The site on this target, a co-chaperone DjlA N-terminal domain-containing protein from unclassified Acidobacteriota, posed a problem of mixed chemistry. Its helices presented a broad hydrophobic surface alongside charged and hydroxyl-bearing side chains, and covering such a surface risks cutting its polar neighbours off from water. All structures and binding effects described here were predicted by computation, and none was measured in an experiment.

Target sequence: MDEALLALLIGAMNANDHVSPEEGARAHNIIWSMRRFRRKSGETVERLIERMRQLIEEHGPERAVAAAARALPARLRKSAFAVAADLVLTDGRLEGSERRYLIALGHGLTLDSKIINGILEVMRVKNAI

Starting minibinder, 63 residues: RNKSELLSRMKRIFFSLLKILEENGGDGEEREPFLLVMLVIFYRIFSFKFPGDEEEFFFFMSN

Here is the predicted structure of the unmutated complex.
Amino acid sequence: MDEALLALLIGAMNANDHVSPEEGARAHNIIWSMRRFRRKSGETVERLIERMRQLIEEHGPERAVAAAARALPARLRKSAFAVAADLVLTDGRLEGSERRYLIALGHGLTLDSKIINGILEVMRVKNAI
Amino acid sequence: RNKSELLSRMKRIFFSLLKILEENGGDGEEREPFLLVMLVIFYRIFSFKFPGDEEEFFFFMSN
Repeated sequence: MDEALLALLIGAMNANDHVSPEEGARAHNIIWSMRRFRRKSGETVERLIERMRQLIEEHGPERAVAAAARALPARLRKSAFAVAADLVLTDGRLEGSERRYLIALGHGLTLDSKIINGILEVMRVKNAI
Repeated sequence: RNKSELLSRMKRIFFSLLKILEENGGDGEEREPFLLVMLVIFYRIFSFKFPGDEEEFFFFMSN
């Protein structure tokens, strides 16, 4: 939710003399939560980007995925691959080079070929609509 | 295959995941490894589609 829009709505509420103290407190909590989320999100993103740069420098871009994925259980590695495949395939048909890269990505995530091909087939069926 | 469209979609997905994982009340323990994997994956996809423009990816994801 846009912080500026919410602030305008809260301002309009406060201009009404009938706004209860409870409503005002709730509105302020929403604004502070949004500000806290944006600040914390920015700090988290900066830390993750620095960690990503370190992994790429240390392992190279091809191996960095495997290095980052060491802490993930298989179900989350499957989820990560599905998001990646959807991102790539949404932009058009699956070309040979894109398919090869997605297969290599899936193997970098230590996924079985059967799982990789199954997810790619689901994305192909989904995009045929 | 617009570079800006890909970056915008990557950013929307990444921040949606960040928000969902933060709202689940989990510590950074589960959230950060998954988000790190997604970020590295997005970097690979971007580098594959737009080789040579990798600094633009870092800049865009940093806001």

Each candidate was made from, and compared with, the running best, initially the starting design. Residues belong to the binder unless identified as the target's.

## Candidate 1

With F34D+F58Y, computed binding went down. F34 in helix 2 had nestled among target L72, L76, S79 and A80, whereas aspartate reached only the first. In helix 3, Y58 kept the contacts with target M52 and R53. Putting a charge in a largely hydrophobic pocket was the likelier cost, although the replacements were not separated.

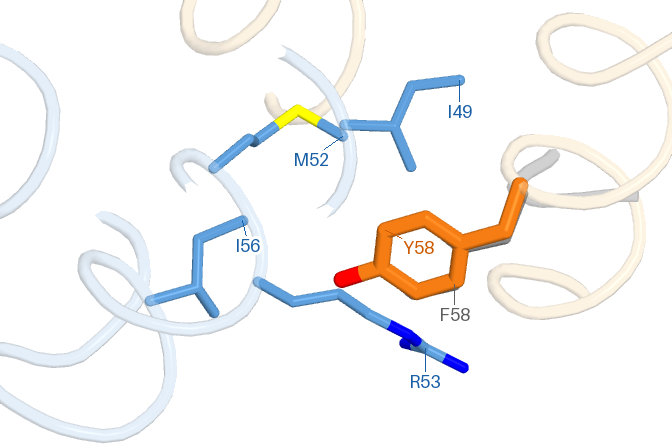
F58Y beside target I49, M52, R53 and I56, with the old side chain gray, the new one orange and target residues blue. Each close-up shows one of several predicted models, with close polar atoms joined by dashes; the description keeps to bonds found in a majority of the models.

## Candidate 2

L36V+E55Q left computed binding about the same. The shorter valine in helix 2 retained target R51 but gave up target M52, L55 and A68, while glutamine in helix 3 lost the salt bridge to target R53. New contacts elsewhere, including I13 against target V83 and L87, may have compensated.

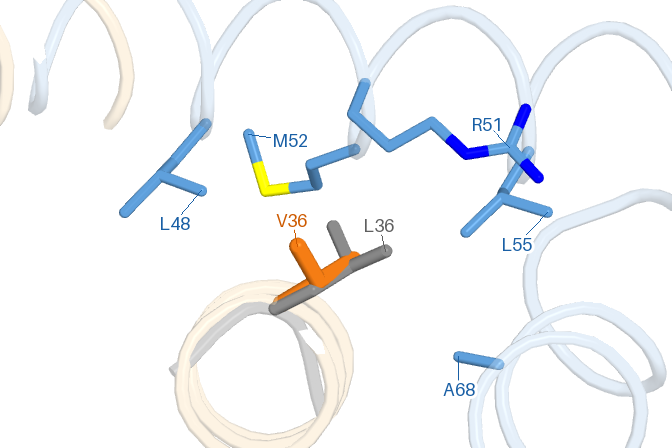
L36V among target L48, R51, M52, L55 and A68.

## Candidate 3

Computed binding held steady with E22S. The helix 1 glutamate had rested against target F37, which the small serine only grazed, suggesting that this contact contributed little.

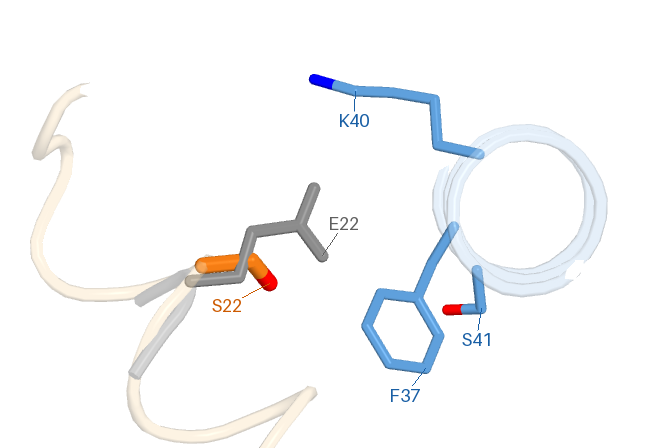
E22S near target F37, K40 and S41.

## Candidate 4

E55D made no appreciable difference to computed binding. Aspartate preserved the negative charge but, being one methylene shorter, no longer paired with target R53. That salt bridge again looked dispensable.

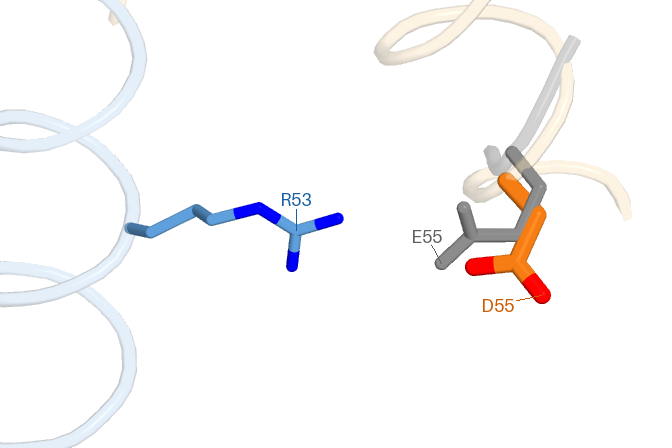
E55D and target R53.

## Candidate 5

F15L+F34D brought computed binding down. Leucine in helix 1 lost the contact F15 had made with target V45, and D34 again let go of target L76, S79 and A80. Both candidates containing F34D had now declined, which cast suspicion on the aspartate without isolating it.

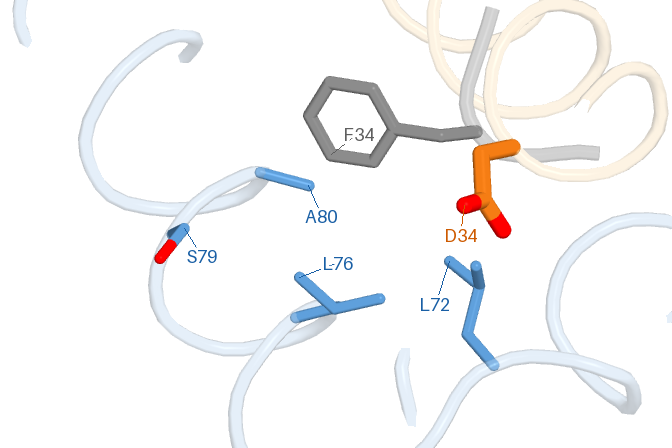
F34D among target L72, L76, S79 and A80.

## Candidate 6

After R31Q, computed binding was essentially unchanged. Neither arginine nor glutamine at this helix 2 position made a lasting contact with the target, so the positive charge seemed unnecessary in this background.

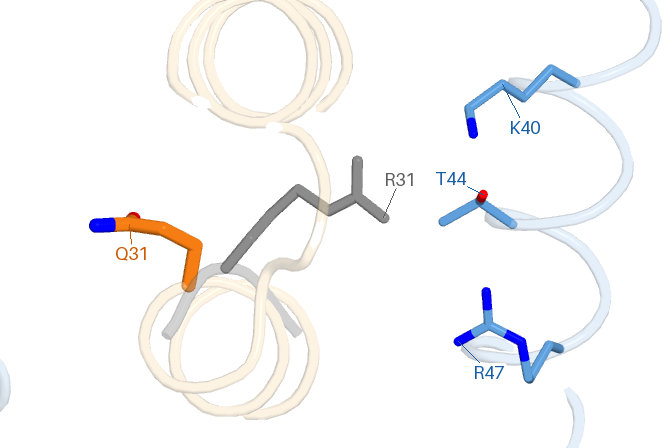
R31Q near target K40, T44 and R47.

## Candidate 7

Computed binding went down with E55M. Methionine merely brushed target R53, but the broken salt bridge was a poor explanation, since glutamine and aspartate had also broken it. F34, L36 and V37 lost target A80, A68 and A69, respectively, so helix 2 may have been seated less well.

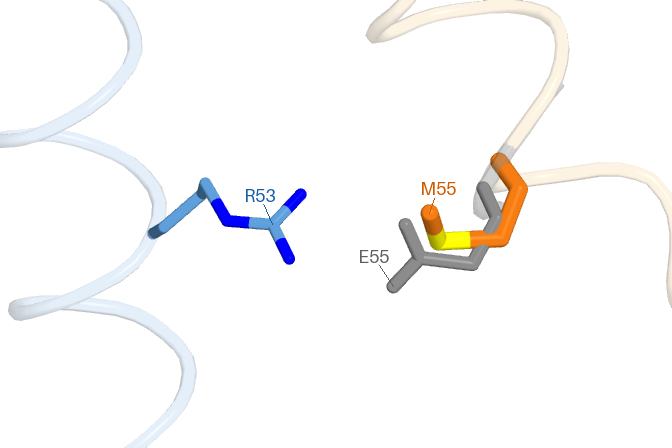
E55M beside target R53.

## Candidate 8

With E55W, computed binding stayed roughly level. Tryptophan found no stable partner on the target, although nearby F58 picked up target I49. Tolerance of this large ring argued against hydrophobicity alone having been methionine's problem.

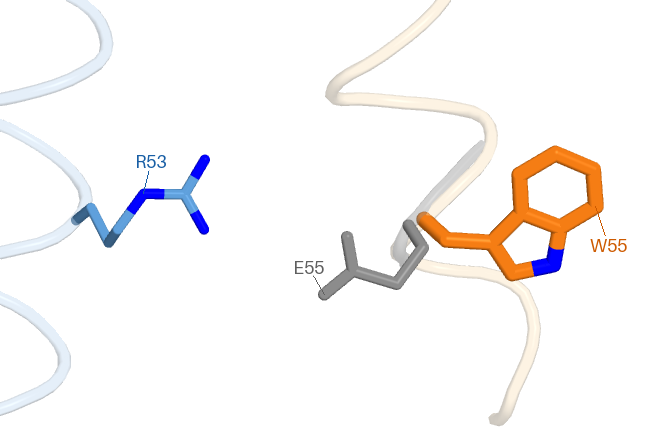
E55W with target R53.

## Candidate 9

R9W scarcely moved computed binding. The helix 1 arginine had lain against target L87 and T90, and tryptophan kept only the leucine. Either an aromatic ring or arginine's aliphatic stem could apparently cover it.

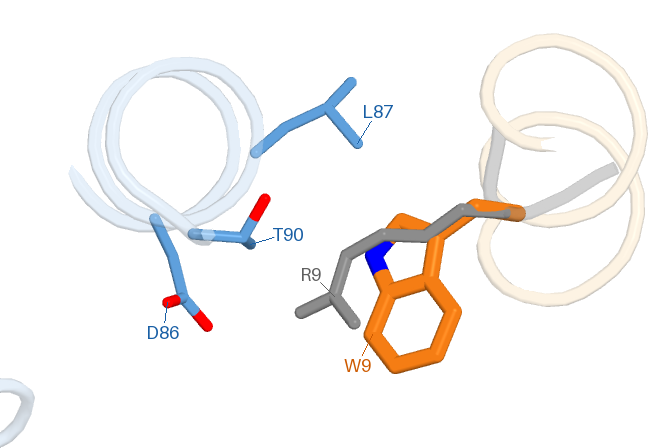
R9W near target D86, L87 and T90.

## Candidate 10

The pair L35A+F58M gave much the same computed binding. Alanine in helix 2 hardly reached target L48, but neighbouring L36 took up that contact, perhaps making good the loss. M58 lay against target M52 and R53 as phenylalanine had, suggesting that a ring was optional there.

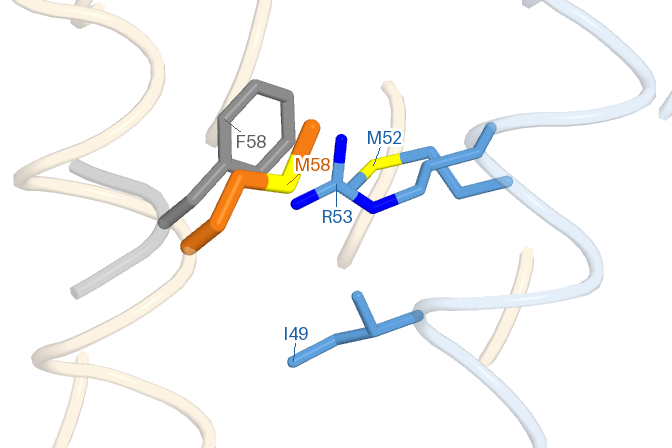
F58M beside target I49, M52 and R53.

## Candidate 11

For L18H+L36M, computed binding went down. H18 in helix 1 still touched target S41, while M36 exchanged target A68 for target L48 and kept its other partners. E32 even gained a salt bridge to target R51. These contacts did not explain the decline or identify the replacement responsible.

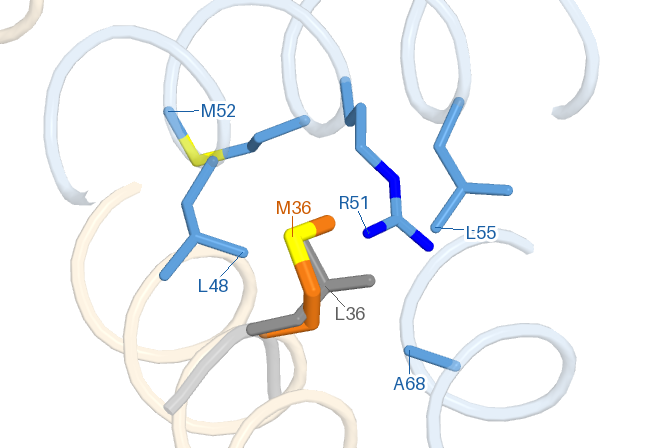
L36M among target L48, R51, M52, L55 and A68.

## Candidate 12

L18D sent computed binding up, and this candidate became the running best. Leucine had leaned on target S41, whereas aspartate lightly touched target S41 and T44. A carboxylate plausibly suited these hydroxyl-bearing neighbours better than a hydrocarbon did. The I45 backbone also gained a hydrogen bond to target Y101, but that bond had appeared in several earlier candidates without evident benefit.

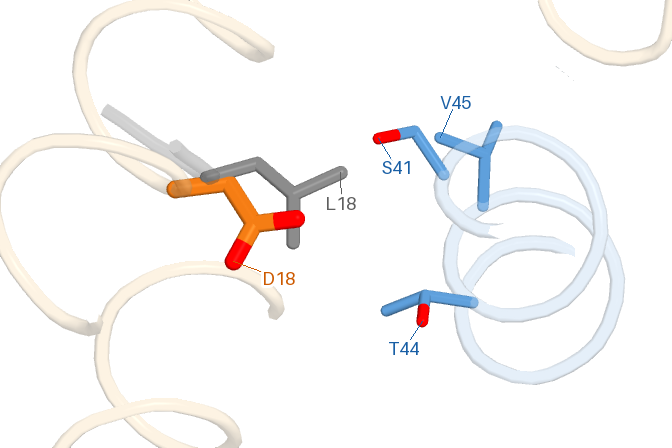
L18D near target S41, T44 and V45.

## Candidate 13

Adding E32H+Y43H took computed binding down. In helix 2, H32 traded the salt bridge with target R47 for contacts with target T44 and L48, while H43 remained against target I56. Either the lost charge pair or a smaller, more polar ring beside the isoleucine could have been responsible.

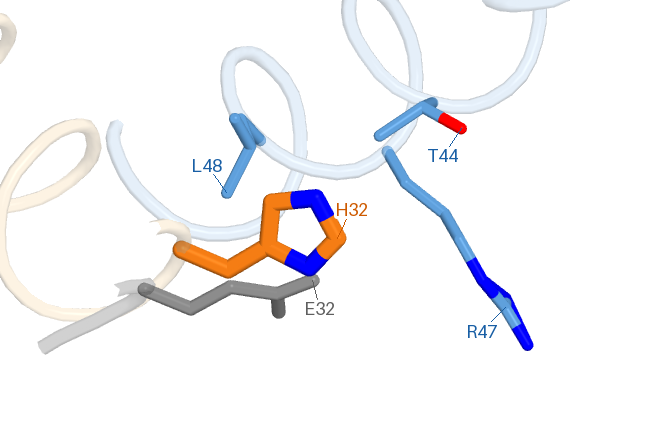
E32H beside target T44, R47 and L48.

## Candidate 14

Computed binding went up with R44S, which joined L18D in the running best. The helix 2 arginine had lain against target P61 and V65, with its backbone hydrogen-bonded to target Y101. Serine gave up that packing and bonded to the tyrosine through its side chain. Removing a bulky charge from nonpolar surroundings may have helped the helix settle, as I41 gained target A84 and I45 gained target L87. R9 also formed a salt bridge with target D86.

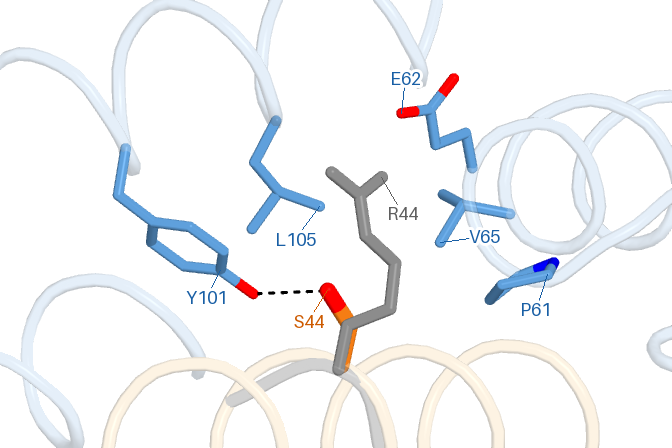
R44S among target P61, E62, V65, Y101 and L105.

## Candidate 15

L39R+S62A drove computed binding sharply down. R39 in helix 2 still touched target L48, and A62 in helix 3 skimmed target I49 just as serine had. Elsewhere, F14 lost target V45 and I41 lost target A80. Burying arginine's charge against a hydrophobic surface was the most plausible cause, though it was not tested alone.

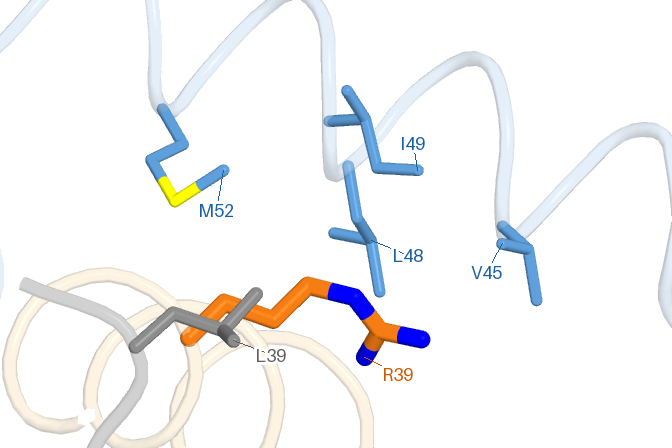
L39R among target V45, L48, I49 and M52.

## Candidate 16

E22R+F58Y left computed binding about where it was. In the running best, E22 formed a salt bridge with target K40. Arginine instead touched target F37 and K40 and hydrogen-bonded to that lysine's backbone and to target T44, gains perhaps offset by bringing two positive charges together. Y58 preserved the contacts with target I49, M52 and R53, further pointing to F34D as the liability in candidate 1.

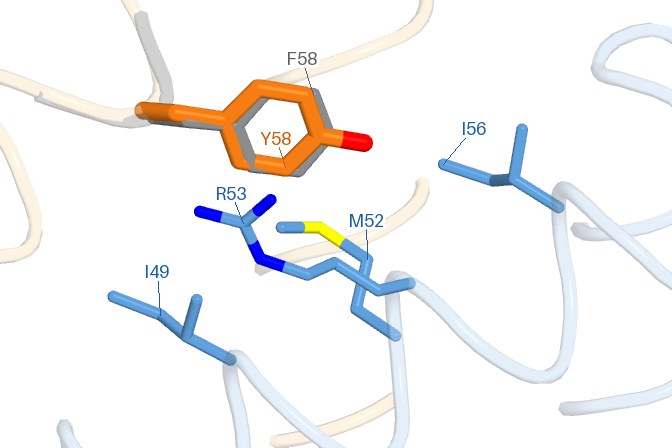
F58Y beside target I49, M52, R53 and I56.

## Candidate 17

With V40L+K49Y, computed binding went up, and both helix 2 replacements entered the running best. Leucine kept valine's contacts with target M52, A64 and V65 and extended to target I56, probably filling the hydrophobic space more fully. K49 had touched target V88 and hydrogen-bonded to its backbone; tyrosine instead lay against target E98 and hydrogen-bonded to it. Either replacement, or both, could have supplied the gain.

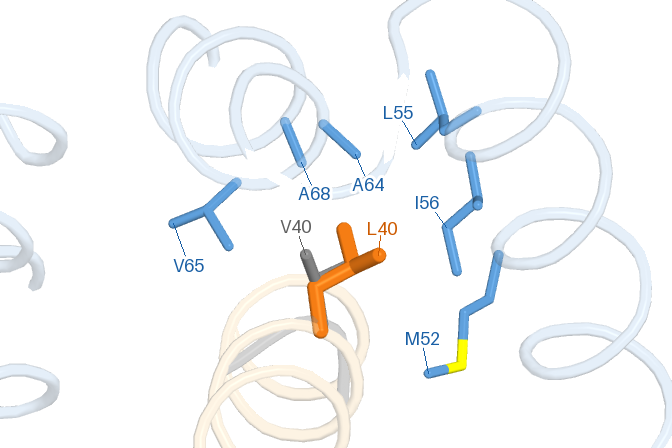
V40L among target M52, L55, I56, A64, V65 and A68.

## Candidate 18

Computed binding went down after M10F+R31E. F10 in helix 1 stayed against target L87, as methionine had. R31 by now hydrogen-bonded to target T44, and glutamate lost that bond, while a hydrogen bond between D18 and target S41 also disappeared. Charge reversal may have disturbed this polar patch, although the bulkier F10 could also have contributed.

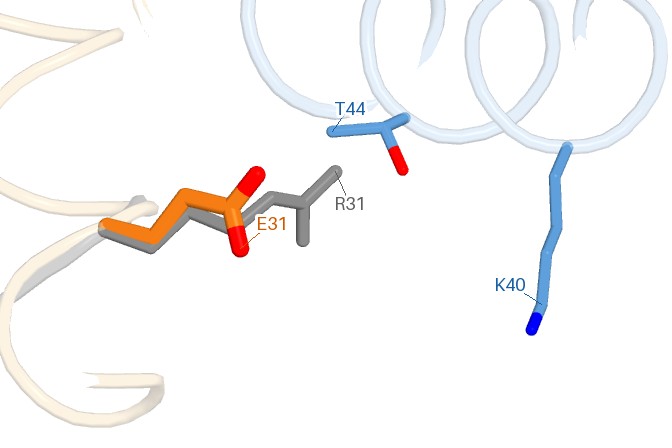
R31E near target K40 and T44.

## Candidate 19

F34Y produced no real change in computed binding and was not kept. Tyrosine retained the contacts with target L72, L76, S79 and A80 and added a hydrogen bond to the serine. That bond may only have repaid the cost of removing water from the new hydroxyl.

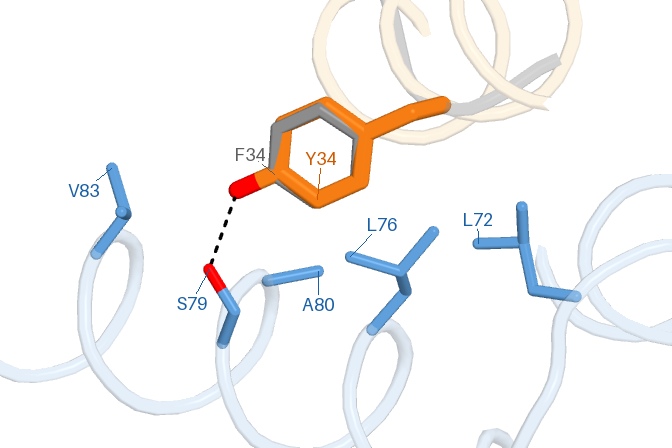
F34Y among target L72, L76, S79, A80 and V83.

## The final design

The overall best was candidate 17, carrying L18D+V40L+R44S+K49Y. Its computed binding was far above that of the starting design, and its interface was predicted with confidence.

Final sequence: RNKSELLSRMKRIFFSLDKILEENGGDGEEREPFLLVMLLIFYSIFSFYFPGDEEEFFFFMSN

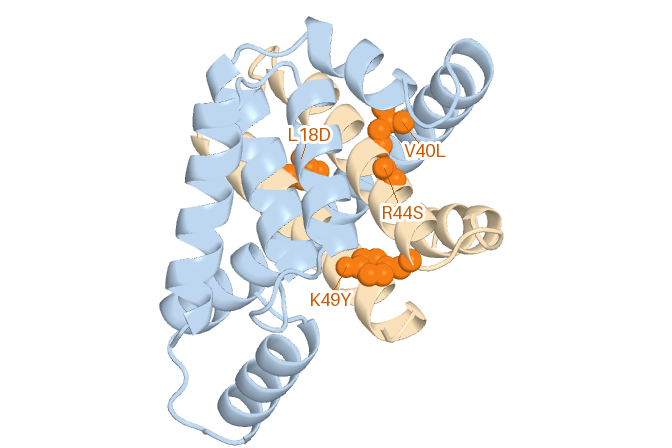
The final complex, with the target pale blue, the binder pale orange and side chains that differ from the start as orange spheres.

## What the target wanted

The predictions favored a hydrophobic helix 2 as the core of the interface. An aromatic ring at position 34 sat by target L72 and L76, L39 and L40 covered the stretch around target L48, M52 and I56, and V37, M38, I41, F42 and I45 extended the nonpolar face. Helix 1 covered target V45 and L87, and helix 3 added contacts around target M52.

Around that core, they favored polar groups matched to local partners: aspartate at 18 by target S41, a small serine at 44 by target Y101 and, in combination with L40, tyrosine at 49 by target E98. Positions 9, 22 and 58 tolerated the replacements tried, as did 55 apart from methionine, and an added hydrogen bond did not by itself raise computed binding. The changes to avoid, inferred from paired replacements, were charges in the hydrophobic core, above all arginine at 39 and also aspartate at 34, and more tentatively an acid at 31 or loss of the one at 32.